Engineer: What is the starting design, and how does it sit on its target?

The target sequence is: MKNRLNFTLKPENLVVELLNTAEHYYEQGSYELATSYYTQVIALEPTQANLTYALYMRGMAHYECGEHADALIDWQQAQDLGFEHPWGIDLMELIK

The starting binder is: EVQLVESGGGLVQAGGSLRLSCVASGIEIIVNNIAWYRQPPGNERDWVATIFGFMTKAADSVKGRFTVSRDNAKNTLYLQMNSLEPEDTATYYCWDKEDDIWGQGTLVTVSS

Modelled complex:
Amino acid sequence: MKNRLNFTLKPENLVVELLNTAEHYYEQGSYELATSYYTQVIALEPTQANLTYALYMRGMAHYECGEHADALIDWQQAQDLGFEHPWGIDLMELIK
Amino acid sequence: EVQLVESGGGLVQAGGSLRLSCVASGIEIIVNNIAWYRQPPGNERDWVATIFGFMTKAADSVKGRFTVSRDNAKNTLYLQMNSLEPEDTATYYCWDKEDDIWGQGTLVTVSS
């Protein structure tokens, strides 16, 4: 059966659509759904910029749910890719 | 090639409002650290506001009056400017920190 995703989309358009969907759920406080869509972005092996952002935001969604171990894993992976928070926040220090 | 194009500037009376747009190409605005700066006549560029993820920050001088937002489907960053003062007169730029790319700017003139 066909995938619910629009298979006529270019890969970069699909990643953007998934990021937008994740953002909408995150804004609504639906963090489990947001995590699911960020996970789909990560699984598509996107550009380094998109991957780093998705890891950062999935970590944020985990953090909002109190899932601190999962947040740390995602944030460590983002840091390994060169992520620096624009305001100098040390994400690892949010969770001791 | 990364490009940023600002628009929405113009002449407005003090107390008025304007919304500036910054349309990006060559990057995905949702994942980039993009900021608004302004350059008052005869002065240096000053930081105005930044959005990253769902976090925003604004300079103290515009806090509460200016709001940054984005429309990811249009790859566009916005600056909503309310309660404008003559001191807000400047050329407004958006800046992509990751690529160190500036737009050409849009002029905002606030008359008393």
């Amino acid at each position: 059966m066909k995938n619910r995703l629009n298979f006529t989309l270019k890969p970069e358009n699909l990643v953007v659509e998934l990021l937008n969907t994740a953002e909408h759920y995150y804004e609504q406080g639906s963090y489990e759904l947001a995590t699911s869509y960020y996970t789909q972005v990560i699984a598509l092996e996107p550009t380094q910029a998109n991957l780093t952002y998705a890891l950062y935001m999935r970590g944020m969604a985990h953090y909002e749910c109190g899932e601190h171990a999962d947040a740390l894993i995602d944030w460590q992976q983002a840091q390994d890719l060169g992520f620096e928070h624009p305001w100098g926040i040390d994400l690892m220090e949010l969770i001791k | 090639e990364v490009q940023l194009v600002e628009s929405g500037g113009g002449l407005v009376q003090a107390g008025g409002s304007l919304r500036l747009s910054c349309v990006a190409s060559g990057i995905e605005i949702i994942v980039n650290n993009i900021a608004w700066y302004r350059q008052p006549p005869g002065n240096e560029r000053d930081w105005v506001a930044t959005i990253f993820g769902f976090m925003t920050k604004a300079a103290d001088s515009v806090k509460g009056r200016f709001t940054v937002s984005r429309d990811n489907a249009k790859n566009t960053l916005y600056l909503q400017m309310n309660s404008l003062e003559p001191e807000d007169t400047a050329t407004y730029y958006c800046w992509d920190k990751e690529d160190d790319i500036w737009g050409q700017g849009t002029l905002v003139t606030v008359s008393s």

Analyst: It is a nanobody against a BamD-like domain-containing outer membrane lipoprotein from Cytophagales. All structures and binding outcomes here are model predictions, and none is a measurement. Numbering runs sequentially along each chain, without an antibody scheme.

The binder's CDR1 lies against helical target residues including V16, L19 and Y53. CDR2 reaches from the target's helical E23, Y26 and E27 to its loop residues F83, H85, P86 and W87. In the binder's framework, R70 forms a salt bridge and N72 a hydrogen bond with target E23.

Engineer: What happens in the binder's CDR2 with G to A at position 53 and F to L at position 54?

Analyst: Predicted affinity rises, making this design the current lead. Glycine only grazes the target, whereas alanine's methyl group rests against target Y53 and Y56. Leucine keeps phenylalanine's contacts with target E23, Y26 and E27 but gives up M57. Nearby, binder I30 gains target N20 and binder V31 loses target A49. A snugger fit is plausible, though neither mutation can be credited alone.

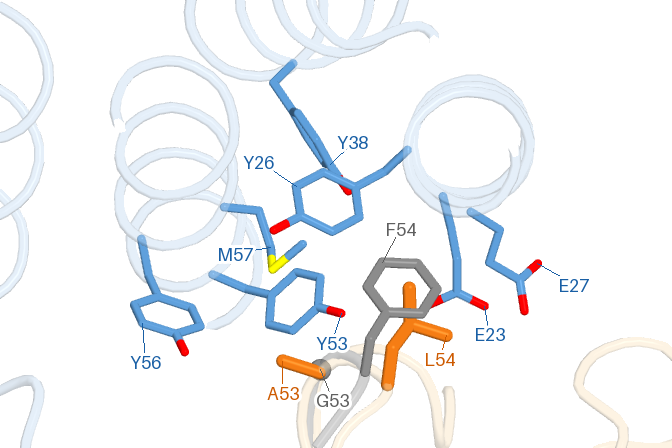
Binder mutations G to A at position 53 and F to L at position 54 near target E23, Y26, Y53 and Y56, with old side chains gray, new ones orange and target residues blue. Only one of the repeated predictions is pictured each time, with dashes for its possible hydrogen bonds; the text counts only contacts that most of the models share.

Engineer: From that lead, what about I to N at position 30 in CDR1, with T to M at position 56 in CDR2?

Analyst: It comes out behind in the prediction. Isoleucine nestles against target L19, N20, E23 and Y53, which the polar asparagine only brushes, and binder A53 also loses target Y53. Position 56 skims target W87 either way, so lost packing at 30 is the likelier cause.

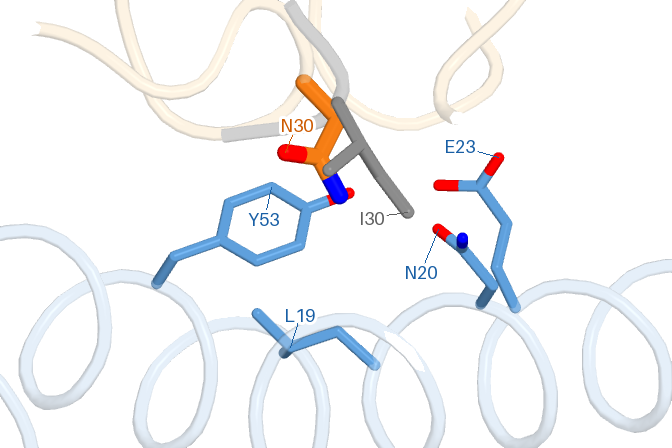
I to N at binder position 30, beside target L19, N20, E23 and Y53.

Engineer: And T to K at position 56 with K to R at position 57?

Analyst: Predicted affinity holds about level, so the lead stays. Position 56 loses only a faint touch on target W87. Arginine lies against that tryptophan as lysine does, and both offer a long, positively charged side chain.

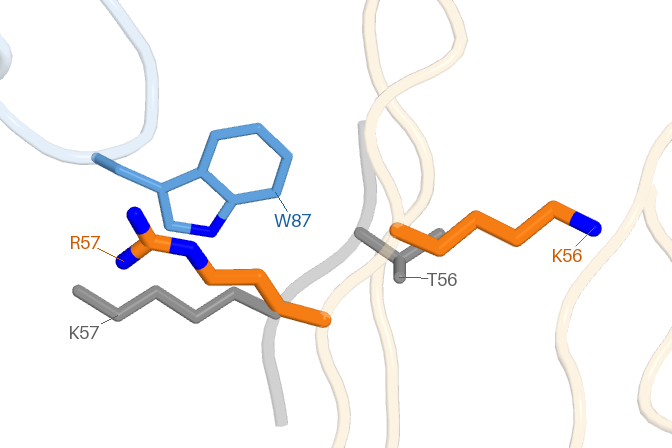
T to K at binder position 56 and K to R at position 57, near target W87.

Engineer: How does L to N at position 54 fare with M to G at position 55?

Analyst: Predicted affinity falls sharply, and the design has no reliable placement on the target. In the lead, L54 covers target E23, Y26 and E27, while M55 leans on target W87. The pair removes much nonpolar surface, and glycine may also loosen the loop.

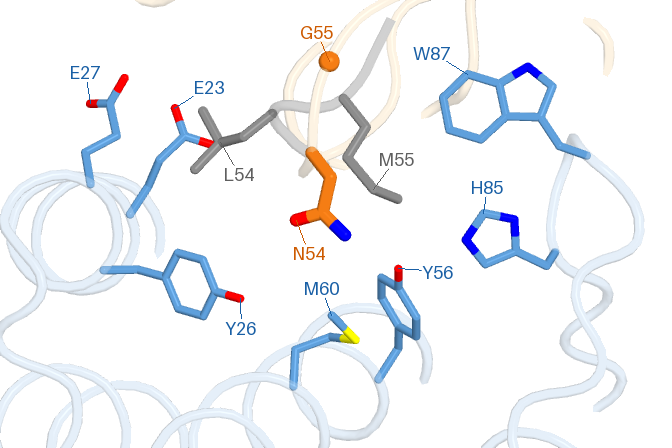
L to N at binder position 54 and M to G at position 55, overlaid on the lead's pose near target Y26 and W87.

Engineer: What does K to I at position 57 do alone?

Analyst: The design falls behind the lead in the prediction. Isoleucine still meets target W87, so the contacts don't explain it. Perhaps the aromatic ring prefers the reach and positive charge that lysine and arginine share.

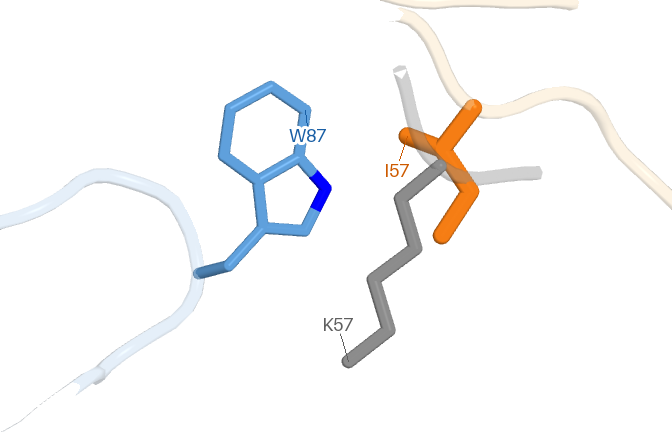
K to I at binder position 57, beside target W87.

Engineer: Take F to K at position 52 with A to L at position 53, both in CDR2.

Analyst: That comes out far behind in the prediction, with no dependable pose. The lead's F52 sits among target Y53, Y56, F83, P86 and W87, a ring-rich setting that probably accommodates lysine poorly. Leucine may also crowd the space that alanine fills beside the target's tyrosines.

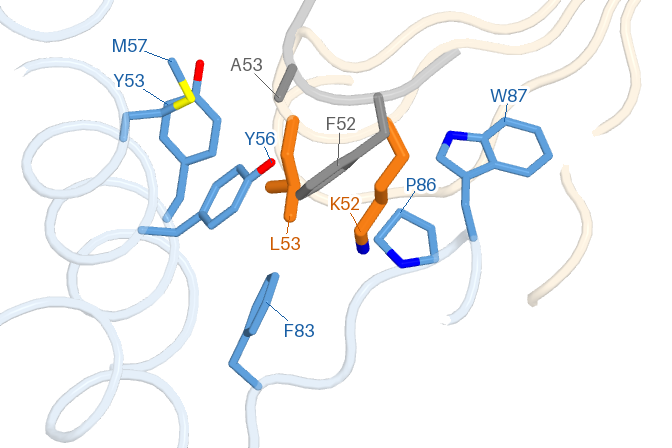
F to K at binder position 52 and A to L at position 53, near target Y53, Y56, F83 and W87.

Engineer: In CDR1, what about V to I at position 31?

Analyst: Predicted affinity rises, and this becomes the current lead. Valine rests only on target Y53, while isoleucine also reaches target A49 and N50. Binder I30 gives up its packing against that tyrosine, but the added carbon seems to fill the space along the helix better.

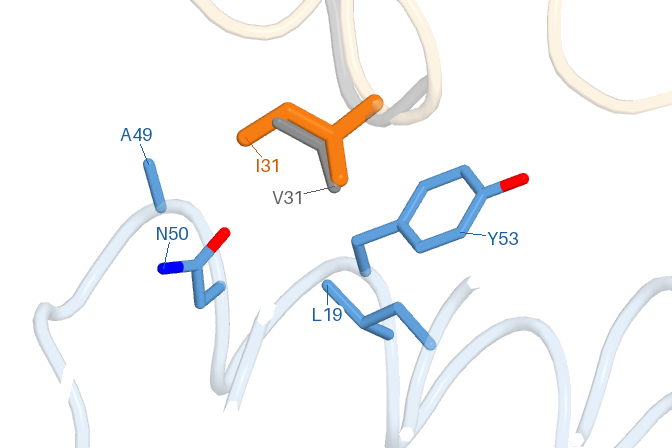
V to I at binder position 31, beside target A49, N50 and Y53.

Engineer: What follows from L to F at position 54 with M to G at position 55?

Analyst: There is a steep fall in predicted affinity, and the pose becomes uncertain. The starting design sits against target Y26 with phenylalanine at 54, so suspicion falls on glycine, which leaves no side chain to meet target W87. It isn't tested alone, however.

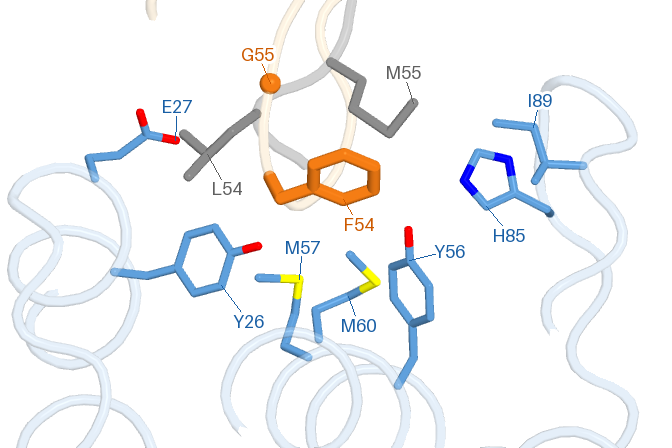
L to F at binder position 54 and M to G at position 55, near target Y26, E27, Y56 and H85.

Engineer: And E to D at position 98, in CDR3?

Analyst: The prediction is essentially unchanged, and the lead keeps E98. Neither residue makes lasting contact with the target, and the charge is the same.

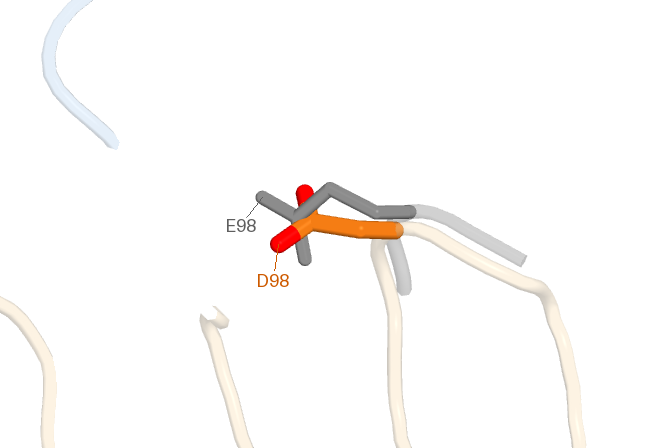
E to D at binder position 98, with no target residue close enough to show.

Engineer: How about L to D at position 54?

Analyst: Predicted affinity falls. Aspartate touches and hydrogen bonds to target Y26, but loses leucine's packing on target E23 and E27. Binder M55 picks up target I89. The new contacts apparently can't offset the lost packing and a negative charge placed near the target's glutamates.

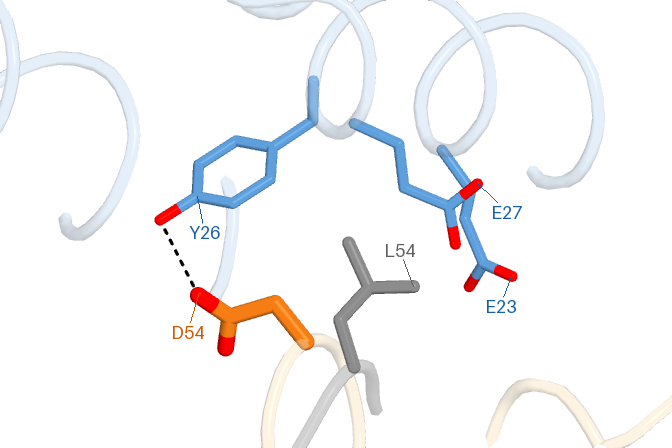
L to D at binder position 54, beside target E23, Y26 and E27.

Engineer: What of F to H at position 52 with L to Y at position 54?

Analyst: The design comes out well behind in the prediction and lacks a trustworthy pose. Histidine is smaller and more polar than the phenylalanine among the target's rings, and tyrosine brings extra bulk and a hydroxyl toward target Y26. Either could spoil the fit.

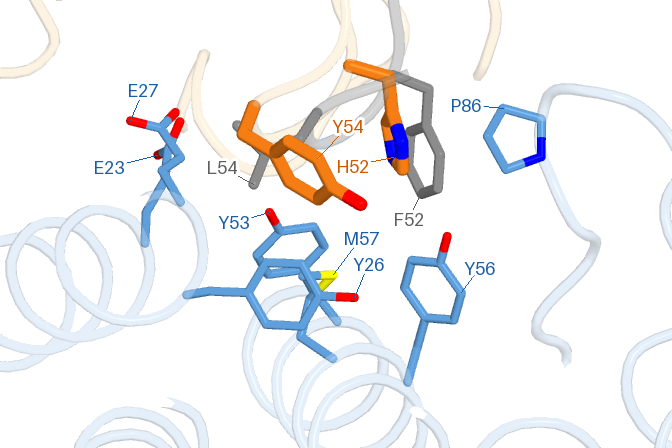
F to H at binder position 52 and L to Y at position 54, near target Y26, Y53, Y56 and P86.

Engineer: Back in CDR1, what does I to M at position 31 do?

Analyst: It lowers predicted affinity. Methionine keeps target A49 and Y53 and trades N50 for T52 and F83. The binder also shifts: its E28 leaves target V16 to hydrogen bond with T47, its I30 exchanges target L19 and N20 for Y53, and its F52 gains target H85. The longer side chain may pull CDR1 out of a better seat.

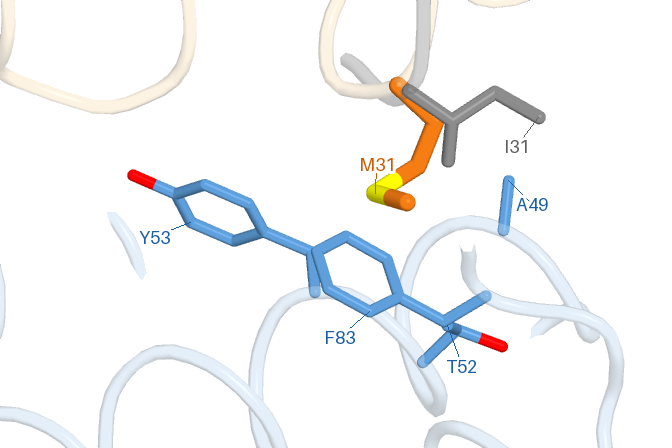
I to M at binder position 31, with the earlier binder overlaid on the new pose near target A49, T52, Y53 and F83.

Engineer: Consider M to E at position 55 together with E to D at position 98.

Analyst: This comes out ahead in the prediction, and the current lead now carries both. Glutamate keeps methionine's contact with target W87, while its carboxylate accepts hydrogen bonds from target Y56 and H85. D98 stays clear of the target and makes no appreciable difference alone, so the gain most likely belongs to E55.

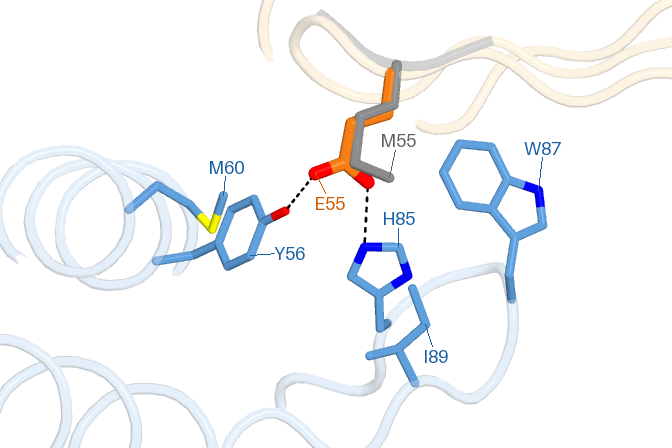
M to E at binder position 55, near target Y56, H85 and W87.

Engineer: What about I to M at position 34, in CDR1?

Analyst: Predicted affinity rises, so M34 joins the current lead. The contacts don't account for this: neither residue steadily touches the target, and binder I30 even loses a backbone hydrogen bond to target Y53. An effect on the nanobody's internal packing is possible.

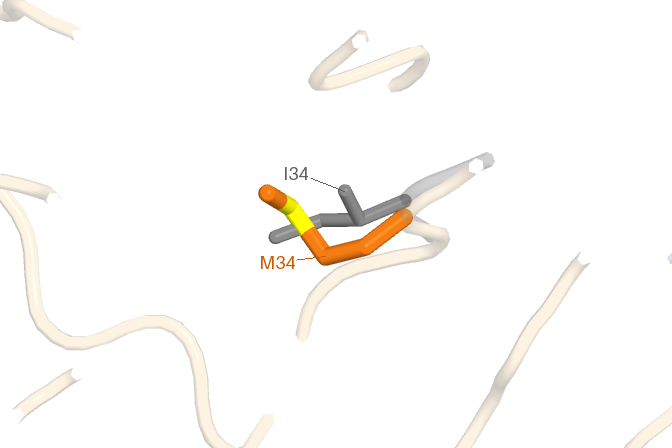
I to M at binder position 34, with no target residue near enough to draw.

Engineer: And A to T at position 53 with L to N at position 54?

Analyst: Predicted affinity drops a long way, and no convincing pose emerges. Branched threonine may be too large for alanine's place against target Y53, while asparagine removes leucine's nonpolar surface beside target Y26. Their effects can't be separated.

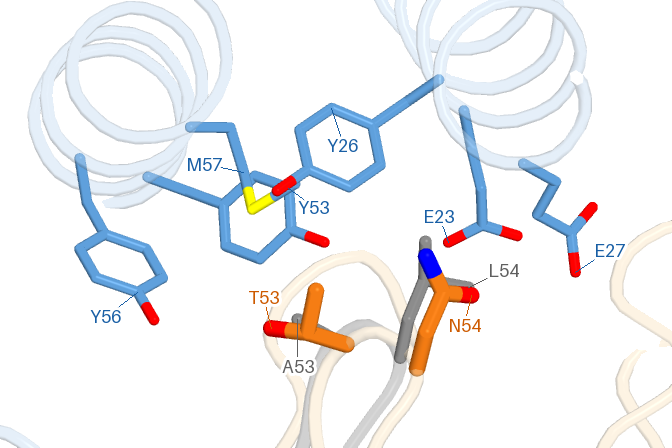
A to T at binder position 53 and L to N at position 54, superimposed on the lead's pose near target Y26, Y53 and Y56.

Engineer: How does E to L at position 28, in CDR1, compare?

Analyst: It trails the lead in the prediction. Both side chains lie against target V16. Binder I30 regains its backbone hydrogen bond to target Y53, but binder I31 loses target N50. The cause is unclear, though a greasier partner for that valine evidently isn't enough.

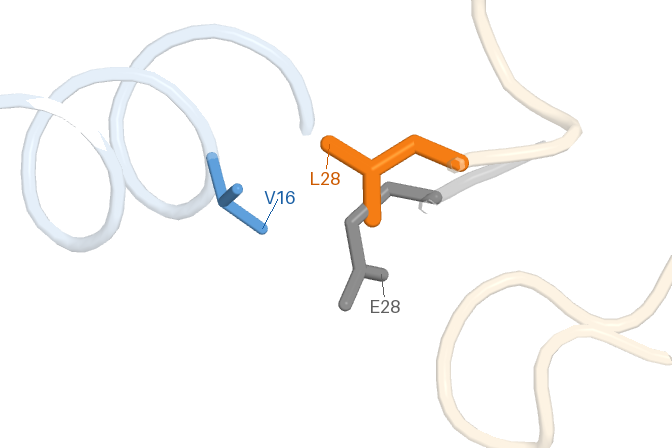
E to L at binder position 28, beside target V16.

Engineer: What happens with F to L at position 52 and L to N at position 54?

Analyst: The design lands far behind in the prediction, without a settled pose. Leucine lacks the flat ring that F52 presents to the target's aromatic residues. Asparagine at 54 also appears in other designs that lose their pose, always with another mutation, so the blame stays unassigned.

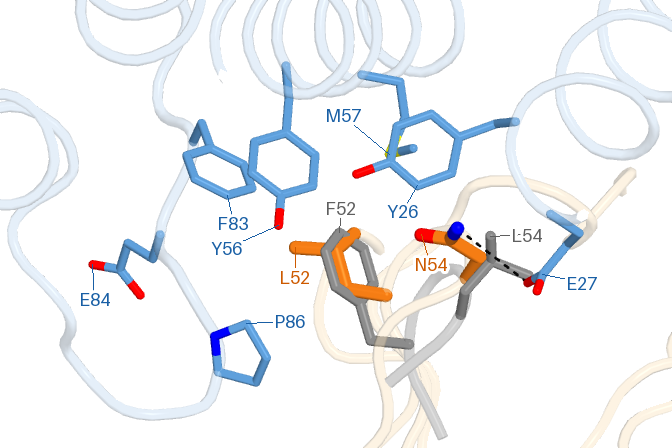
F to L at binder position 52 and L to N at position 54, near target Y26, Y56, F83 and P86.

Engineer: And I to V at position 51, in CDR2?

Analyst: Predicted affinity barely moves, and the lead keeps isoleucine. Neither side chain has a persistent target contact, so this modest trim appears tolerated.

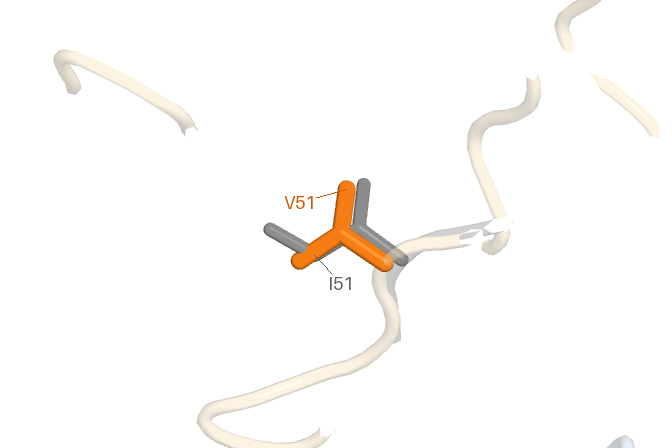
I to V at binder position 51, with no target residue within drawing range.

Engineer: Which design is best overall?

Analyst: The current lead, which differs from the start by I31, M34, A53, L54, E55 and D98. It comes out far ahead of the start in the prediction, and its interface is modelled with confidence.

Its sequence is: EVQLVESGGGLVQAGGSLRLSCVASGIEIIINNMAWYRQPPGNERDWVATIFALETKAADSVKGRFTVSRDNAKNTLYLQMNSLEPEDTATYYCWDKDDDIWGQGTLVTVSS

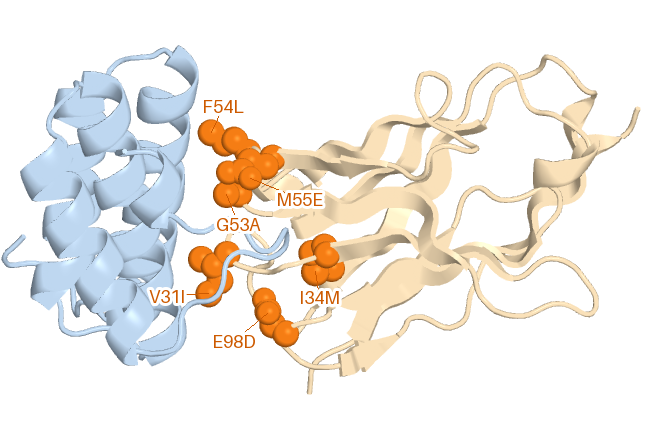
The final complex, with the target pale blue, the binder pale orange and side chains that differ from the start as orange spheres.

Engineer: What does this target want from a binder?

Analyst: The predictions favor an interface centered on CDR2. Binder F52 supplies a nonpolar ring among target Y53, Y56, F83, P86 and W87, though its replacements all come paired with other mutations. Beside it, they favor a small alanine at 53 and a hydrophobic leucine at 54, against target Y26. Glutamate at 55 combines packing on target W87 with hydrogen bonds to Y56 and H85, and lysine or arginine suits 57.

In CDR1, they favor isoleucine at 30 and 31 along the target's helices, glutamate over leucine at 28, and methionine at 34 for reasons the contacts don't reveal. Binder N33 on target P86, binder T50 on target W87, and the framework's R70 and N72 on target E23 remain in place, untested by mutation.

The predictions disfavor aspartate at 54, methionine at 31, isoleucine at 57 and probably asparagine at 30. The largest predicted losses all come from paired mutations within binder positions 52 to 55 that remove the ring at 52, enlarge 53 beyond alanine or put glycine at 55.